Side-chain replacements in a nanobody directed at the nuclear hormone receptor nhr-6

The target was nuclear hormone receptor family member nhr-6 from Rhabditida, identified by orthology to a C. elegans protein. Its sequence, which may cover a single domain, was: MFNDRITSGPSGLQSTTASSDPFGEDKLCAVCSDRAVCQHYGARTCEGCKGFFKRTVQKKAQYVCTGNKNCTIDKRFRSRCQYCRFQKCIAVGMVKEGKL

The binder was a nanobody of 121 residues, with the starting sequence: QVQLQESGGGLVQPGGSLRLSCAASGRISDNYDGSWFRQAPGKEREFVAVAYSGGRGTFYADSVQGRFTVSRDDAKNTVYLQMNSLKPEDTAVYYCAIILFRGELDYKRYWGQGTQVTVSS

Co-folded model of the target and the binder:
Amino acid sequence: MFNDRITSGPSGLQSTTASSDPFGEDKLCAVCSDRAVCQHYGARTCEGCKGFFKRTVQKKAQYVCTGNKNCTIDKRFRSRCQYCRFQKCIAVGMVKEGKL
Amino acid sequence: QVQLQESGGGLVQPGGSLRLSCAASGRISDNYDGSWFRQAPGKEREFVAVAYSGGRGTFYADSVQGRFTVSRDDAKNTVYLQMNSLKPEDTAVYYCAIILFRGELDYKRYWGQGTQVTVSS
């Protein structure tokens, strides 16, 4: 789950906004860089990309990219191209159950 | 059916460079993605880089962006990973993976055996 650790110092100085976490709990989704606390389907992913991958495989959905099949996928815009989002899910190692 | 042979791993100092190679054997079409993963001791396997088929470009993990370059040589069915500005945290076993597509949802992933990269002073 999220680590609510607050960066604090003796003077209250904030010299960095980096999301580093000495306890290793604050890792990023391999697909879209949203926060991700654990692996799903073999890759560290957020709940959004977990659900997207699950639905795509279950429904055997086929998507079309209106661009060049290399759209940028990040937290804010990951739903703009379902083709590229699924392509990245595969590329980062997501698999539906079992070892393929 | 598809066998992958990795090479190019080794011991290097921080700031150094290495180039990994992954040669695919057997009958494969050009419709494949070539990718690299790594796993450090006691850590989960993580994605590093992918070169998509059809000249569609590349994608990198945030931790290696700007330092690593993935490429393909389709005439040799070989995938490369050029690693520059290496850091101790890059120390891991690096695995090549090829995703062979026969259709949009009809694909199969193949894995290499891994090659050790050690970055230490």
């Amino acid at each position: 789950m999220f680590n609510d650790r607050i960066t604090s110092g003796p003077s209250g100085l904030q010299s960095t906004t980096a999301s580093s976490d000495p306890f290793g709990e604050d890792k990023l989704c391999a697909v879209c860089s949203d926060r991700a606390v654990c692996q799903h389907y073999g890759a560290r992913t957020c709940e959004g990309c977990k659900g997207f991958f699950k639905r795509t495989v279950q429904k055997k959905a086929q998507y079309v990219c209106t661009g060049n099949k290399n759209c940028t996928i990040d937290k804010r815009f990951r739903s703009r191209c379902q083709y590229c989002r699924f392509q990245k899910c595969i590329a980062v190692g997501m698999v539906k159950e079992g070892k393929l | 059916q598809v066998q992958l042979q990795e090479s190019g791993g080794g011991l290097v100092q921080p700031g150094g460079s290495l180039r990994l190679s992954c040669a695919a054997s057997g009958r494969i079409s050009d419709n494949y993605d070539g990718s690299w993963f790594r796993q450090a001791p006691g850590k989960e396997r993580e994605f590093v880089a992918v070169a998509y088929s059809g000249g569609r470009g590349t994608f990198y993990a945030d931790s290696v962006q700007g330092r690593f370059t993935v490429s393909r040589d389709d005439a040799k069915n070989t995938v490369y990973l050029q690693m520059n500005s290496l850091k101790p945290e890059d120390t891991a076993v690096y695995y090549c993976a090829i995703i062979l597509f026969r259709g949009e949802l009809d694909y199969k992933r193949y894995w290499g055996q891994g090659t050790q990269v050690t970055v230490s002073s």

Residues were numbered sequentially along each chain, without an antibody numbering scheme. All structures and binding effects were model predictions, and experiments might show something different.

The site centred on a helical stretch of the target, F86 to V92, and the loop following it. Binder framework residues F37 and F47 together covered target A91 to G93, E44 engaged target Q39 and R44, and D62 hydrogen-bonded to target S33. CDR2 met target K69, K88 and A91, while CDR3 gathered around target I90 and reached K60 and F86. Each round applied replacements to the incumbent, the best design so far, and was judged against it.

Round 1 tested Y52Q/R56W/Y107V, at positions that had touched target A91, K69 and I90, respectively. The variant ranked far lower than the starting design and could not be placed reliably on the target. Removing two aromatic rings from the helix may have cost too much buried surface, although no single replacement could be blamed.

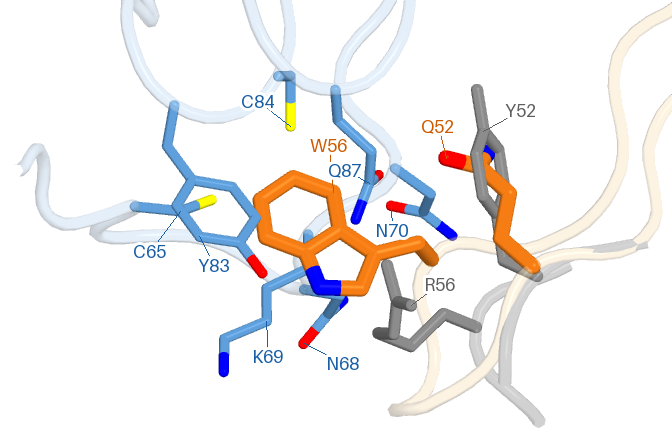
R56W and Y52Q overlaid on the incumbent's pose near target K69, N70 and Q87, with old side chains gray, new ones orange and target residues blue. Each close-up shows one of several predicted models, with close polar atoms joined by dashes; a bond that most other predictions lack is treated as absent in the text.

In round 2, R56F/E104L/R109K altered the arginine beside target K69, a glutamate grazing target Q62 and Y63, and an arginine that lay against target G93 and hydrogen-bonded to the I90 backbone. The design scored far below the incumbent. Its binding mode was uncertain, leaving no contacts to explain the loss.

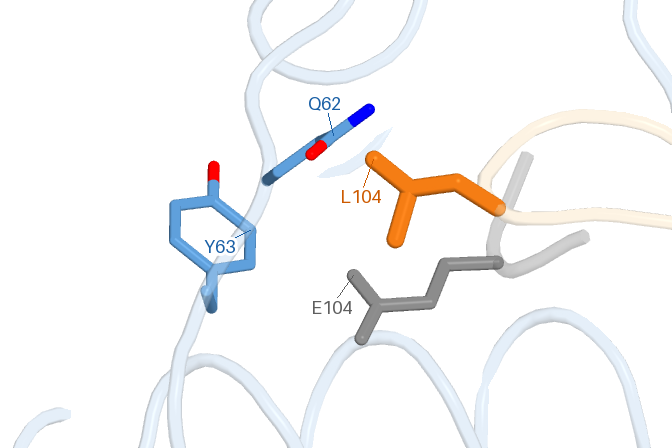
E104L superposed on the incumbent's pose, beside target Q62 and Y63.

Round 3, R56W/I99F, put large aromatic groups where the binder had touched target K69 and I90. By the model, binding became much less likely. No dependable pose emerged, and crowding by either ring was only a possible cause.

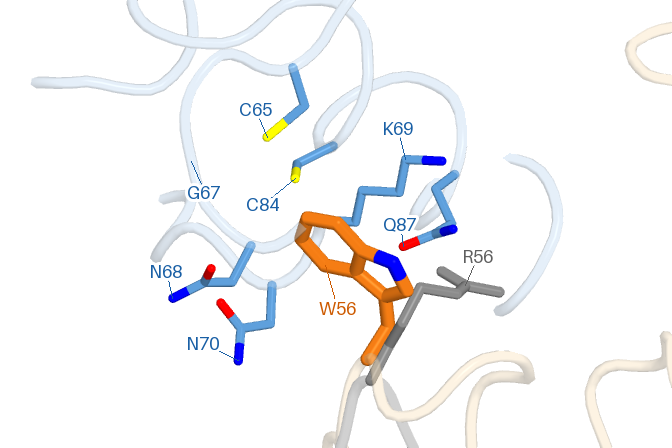
R56W overlaid on the incumbent's pose, near target N68, K69 and Q87.

Round 4 introduced F59L/Y107S/R109K. F59 had rested on target K88 and Y107 on target I90, whose backbone accepted a hydrogen bond from R109. The combination was expected to hurt severely, and the complex was poorly defined. All three side chains became smaller, which plausibly weakened several contacts at once.

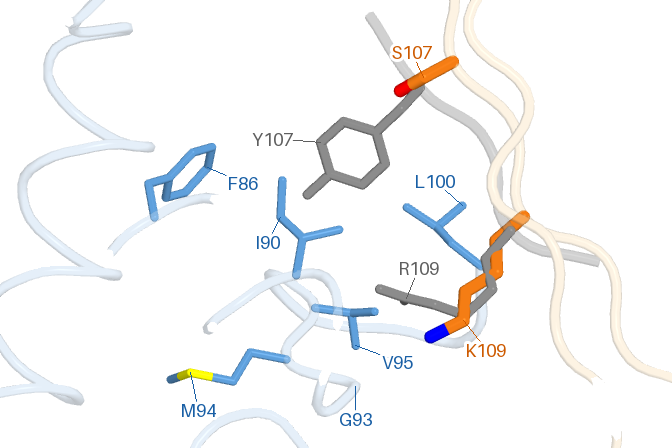
R109K and Y107S set onto the incumbent's pose, with target I90, G93 and M94.

The replacements in round 5, R56G/I99L, removed the side chain next to target K69 and reshaped one touching target I90. This variant ranked far lower, with no trustworthy placement. Added loop flexibility from glycine and the different branching of leucine could not be separated as causes.

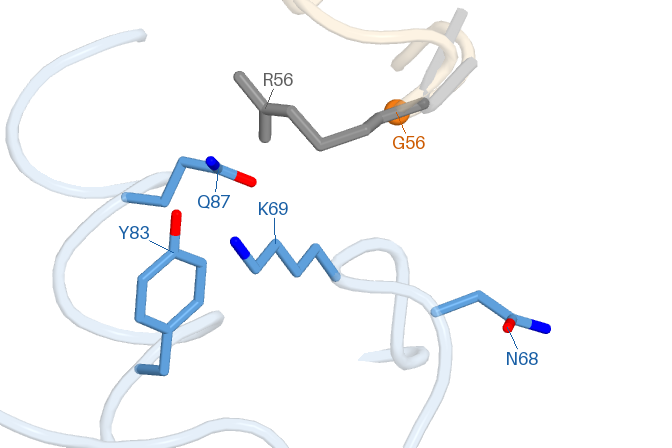
R56G superposed on the incumbent's pose, near target N68, K69 and Q87.

Round 6 combined R56S/R109Y, exchanging the arginine at target K69 and the one at target I90 and G93. The modelled interaction got stronger, and this design became the incumbent. S56 made only glancing contact, whereas Y109 hydrogen-bonded to the target backbone at I90 and G93 and lay against G93 and V95. Binder Y107 also gained a hydrogen bond to the backbone of target M94. A ring probably suited the exposed main chain around the glycine, although the serine may have contributed too.

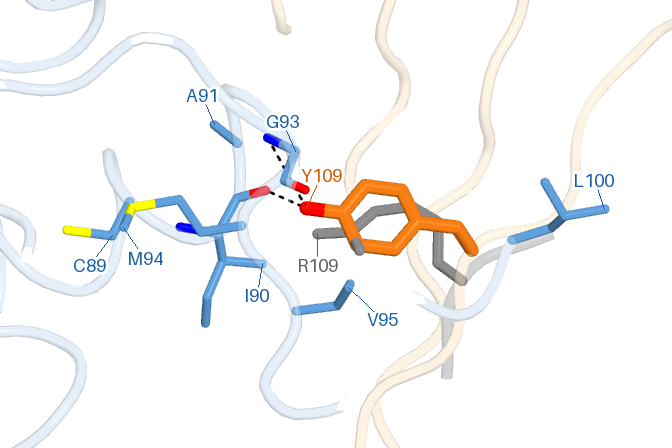
R109Y beside target I90, G93, M94 and V95.

Round 7 tried L105T/Y109F, shortening the leucine against target K60 and F86 and deleting the hydroxyl with which Y109 bonded to the target backbone. The result scored far below the new incumbent. Without a reliable structure, the loss could not be traced to either the hydroxyl or the leucine.

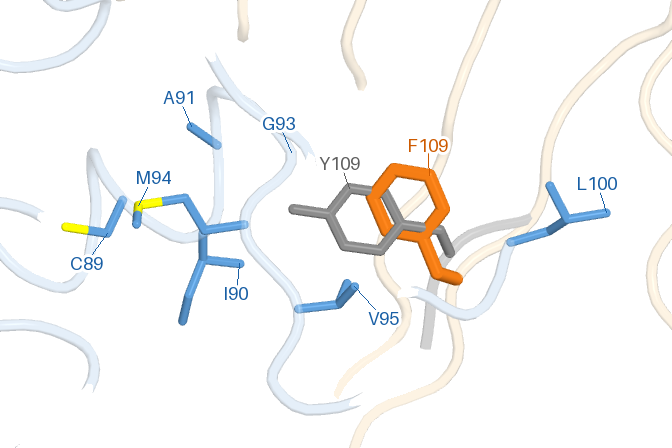
Y109F overlaid on the incumbent's pose, with target I90, G93 and V95.

In round 8, Y52L/S56D/Y109M replaced the ring on target Q87 and A91, the serine near target K69, and the ring over target G93 and V95. The model judged the variant much less likely to bind and found no settled orientation for it. Aliphatic side chains may have been poor substitutes for the two flat rings.

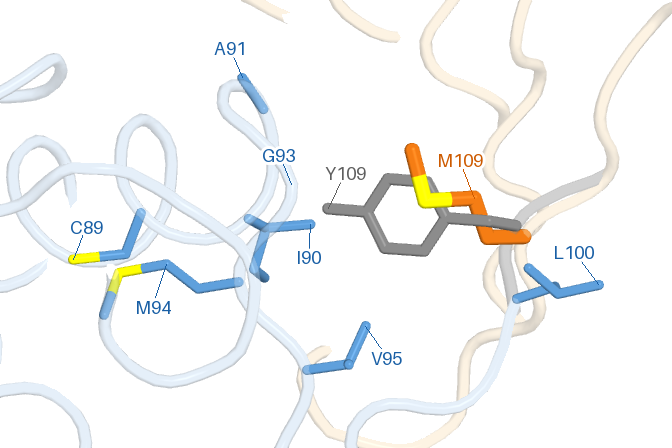
Y109M set onto the incumbent's pose, near target I90, G93 and V95.

Round 9 examined Y52F/S56R/E104Q. Y52 had contacted target Q87 and A91, S56 had skimmed the loop around target K69, and E104 had brushed target Q62 and F86. The ranking was essentially unchanged, so the incumbent stayed. F52 kept the same partners, suggesting that the hydroxyl was dispensable, and R56 regained target K69. Q104 met target Q62 and hydrogen-bonded to the Y63 backbone, while binder Y109 traded its bond to target G93 for one to M94. These new contacts brought no net predicted gain.

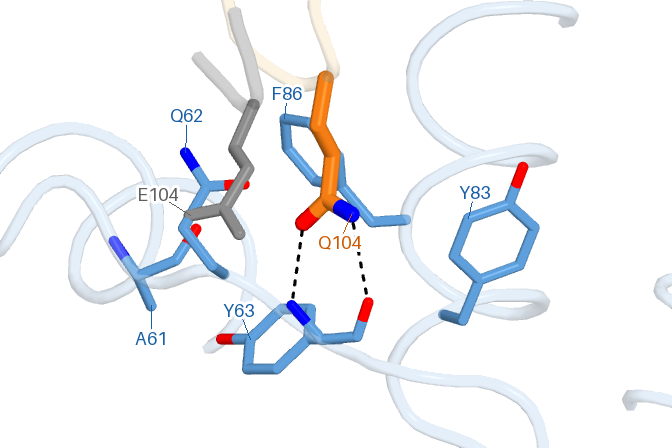
E104Q with target Q62, Y63, Y83 and F86.

Round 10 applied Y52W/I99T/Y107H to the tyrosine on target Q87 and A91 and to two residues against target I90, of which Y107 also bonded to the M94 backbone. The modelled interaction became much weaker, and the pose was unresolved. More polar neighbours may have suited the hydrophobic I90 poorly, or tryptophan may have been too large.

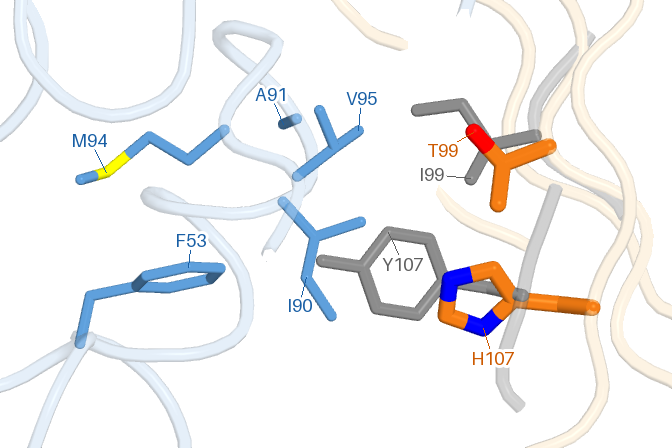
Y107H and I99T superposed on the incumbent's pose, near target I90, A91 and M94.

The same positions, with the same target partners, were changed in round 11 by Y52M/I99R/Y107L. This design ranked far lower and had no credible binding geometry. Placing a charge beside target I90 was a likely penalty, confounded here with the loss of two aromatic rings.

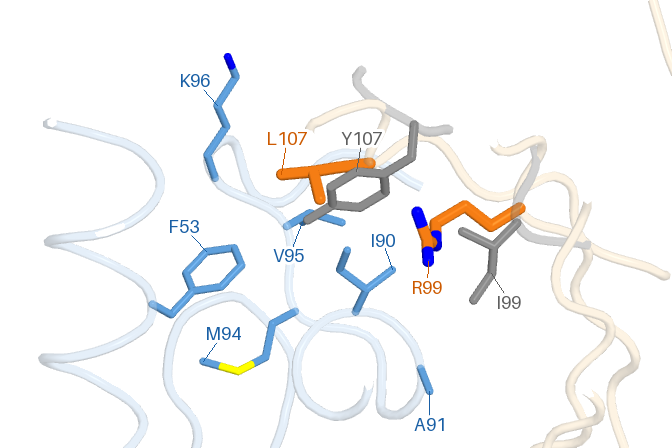
Y107L and I99R overlaid on the incumbent's pose, with target I90, M94 and V95.

Round 12 made D33N/E104Q/L105T. Binder D33 had no consistent partner, E104 had only brushed target Q62 and F86, and L105 had leaned on target K60 and F86. The variant scored above the incumbent and succeeded it. In a shifted pose, Q104 lay against target Q62, Y63 and Y83 and hydrogen-bonded to the Y63 backbone, T105 added target T56 to the leucine's partners, and N33 grazed target Q87. Binder D62 lost its bond to target S33, and I99 drew back from target I90. Neutralising two carboxylates may have eased burial of this surface. However, E104Q had appeared in a neutral round and L105T in a heavy loss, so their value seemed to depend on the accompanying changes.

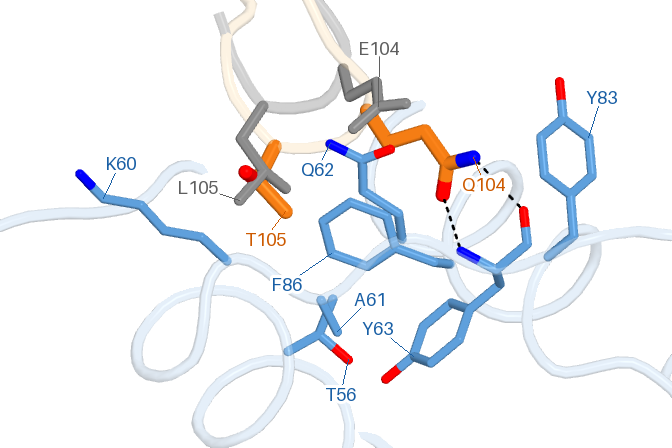
L105T and E104Q among target T56, K60, Q62, Y63 and F86.

In round 13, I99M/F101H/Y107V changed three neighbours of target I90, which I99 now touched only lightly. Y107 had also supplied the hydrogen bond to target M94. These replacements were expected to hurt greatly. M99 reached target I90 and A91, but H101 made little contact, and V107 stayed on I90 with no hydroxyl to offer M94. Binder Y109 left target G93 and bonded to M94 instead. Every variant lacking Y107 had fared badly, which suggested a role for that tyrosine without isolating it.

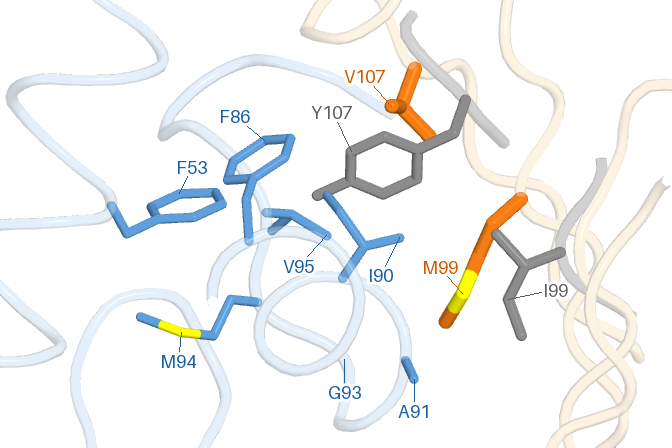
Y107V and I99M near target I90, A91, G93 and M94.

Round 14 tested Y52F/F101L/Y109F. The old residues had contacted, in turn, target Q87 and A91, target I90, and target G93 and V95, with Y109 also making its backbone hydrogen bonds. The design ranked higher and was carried forward. F52 preserved its contacts, L101 had no lasting partner, and binder I99 returned to target I90. F109 covered target I90, G93 and V95 without hydrogen bonds, implying that the ring mattered more than the hydroxyl. Both replacements from round 7 were now in the incumbent, a dependence on background that the contacts did not explain.

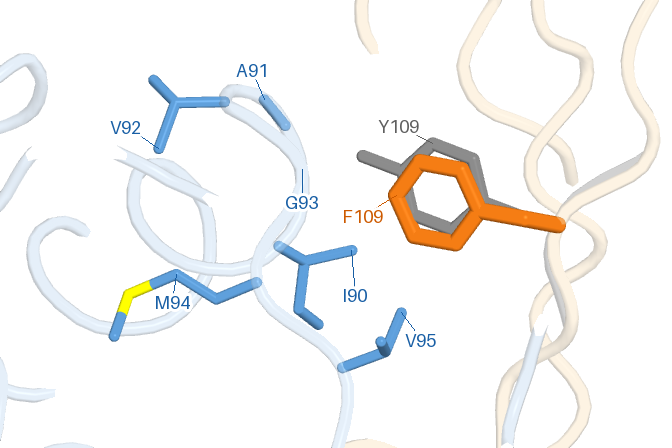
Y109F beside target I90, G93 and V95.

Round 15 introduced S56D/T105W, at a serine on the fringe of target K69 and N70 and a threonine seated among target T56, K60 and F86. Binding was much less likely, by the model. D56 contacted target K69, and W105 touched target K60 and A61 and hydrogen-bonded to their backbone, but no longer engaged T56 or F86. The indole was perhaps too large for the space that threonine and leucine had occupied, though a cost from the aspartate could not be excluded.

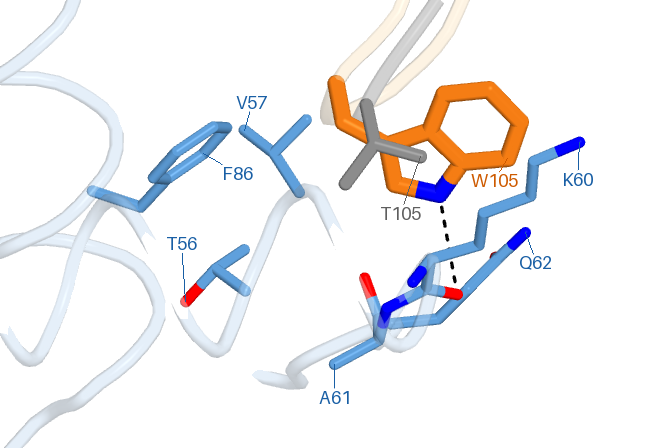
T105W with target T56, K60, A61 and F86.

In round 16, V50H/S56N/F109M altered the valine on target A91, the serine near target K69, and the ring across target I90, G93 and V95. The modelled interaction got weaker. H50 still touched target A91, but binder F52 no longer did, and M109 kept target G93 and V95 while losing I90. Gains elsewhere, including a hydrogen bond from binder S35 to the backbone of target A91, apparently did not offset the looser fit on the helix.

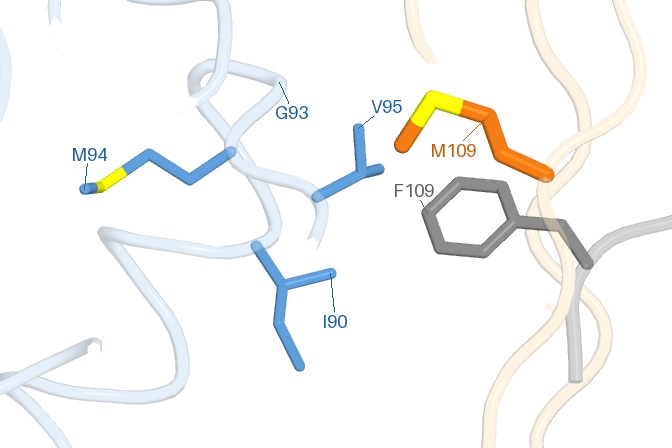
F109M near target I90, G93, M94 and V95.

Round 17, S35N/S56G, concerned two serines in marginal contact, the first with target A91 and the second with target K69 and N70. The variant scored about level with the incumbent, which was retained. N35 hydrogen-bonded to the backbone of target A91, and G56 remained peripheral. The new bond may merely have repaid the cost of stripping water from the amide.

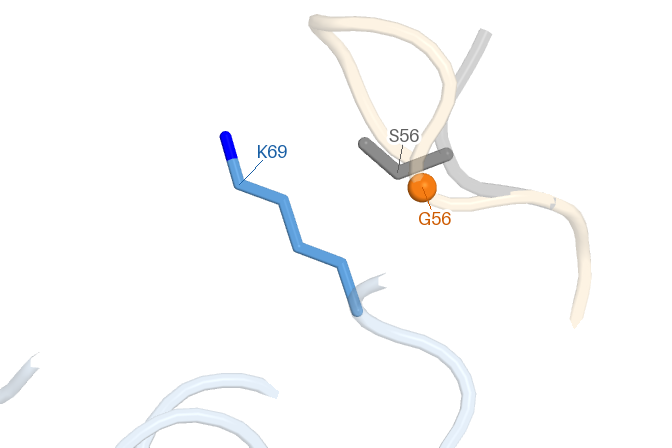
S56G beside target K69.

Round 18 applied Q104V/T105Q/F109Q. Q104 had engaged target Q62, Y83 and the Y63 backbone, T105 had sat among target T56, K60 and F86, and F109 had covered target I90, G93 and V95. The design ranked far lower. V104 retained only target Q62, while Q109 bonded to the backbone of target G93 and touched V95 but lost I90. Q105 kept the threonine's partners and added hydrogen bonds to target A61 and K96. Those polar contacts probably could not compensate for losing both the ring and the bond to Y63.

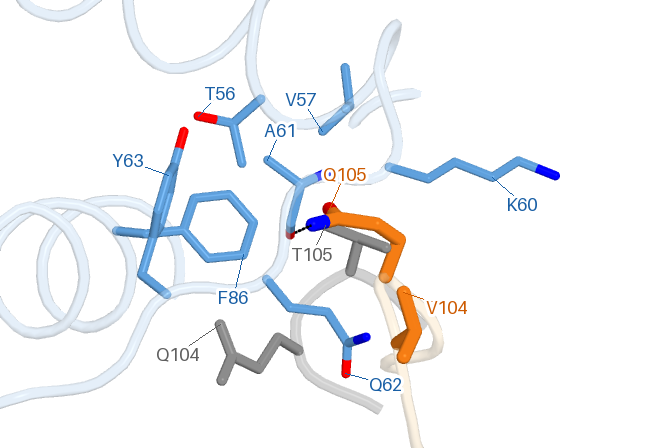
T105Q and Q104V among target T56, K60, A61, Q62 and Y63.

The best design overall came from round 14. It carried D33N/Y52F/R56S/F101L/E104Q/L105T/R109F, had a confidently predicted interface and ranked far higher than the start. Its sequence was: QVQLQESGGGLVQPGGSLRLSCAASGRISDNYNGSWFRQAPGKEREFVAVAFSGGSGTFYADSVQGRFTVSRDDAKNTVYLQMNSLKPEDTAVYYCAIILLRGQTDYKFYWGQGTQVTVSS

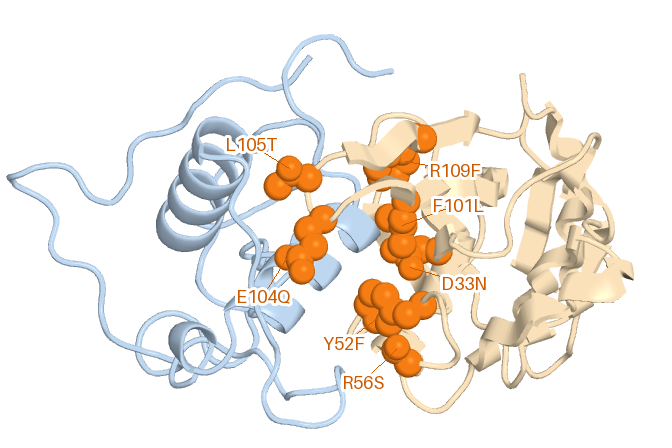
The final complex, with the target pale blue, the binder pale orange and side chains that differ from the start as orange spheres.

Taken together, the predictions favored a largely hydrophobic cover for the target helix and the loop beyond it. Binder F37, F47, V50, F52 and F59 lay over target Q87, K88 and A91 to G93, while I99, Y107 and F109 surrounded target I90. The preferred designs had phenylalanine or tyrosine at binder positions 52 and 109, isoleucine at 99, and at 107 a tyrosine able to reach the backbone of target M94. Beside this core, they had a neutral amide at 104 bonding to the backbone of target Y63 and a compact residue at 105 against target T56, K60 and F86. Binder E44, never varied, kept its salt bridge to target R44. Position 56 accepted serine, glycine or arginine in suitable backgrounds, and 101 did not require a ring.

The predictions disfavored combinations that removed the rings at binder positions 52, 107 or 109, put polar or charged groups at 99, or placed tryptophan at 105. Additional hydrogen bonds did not by themselves signal a better design. Because every round changed several residues, these preferences applied most securely to the combinations in which they were seen.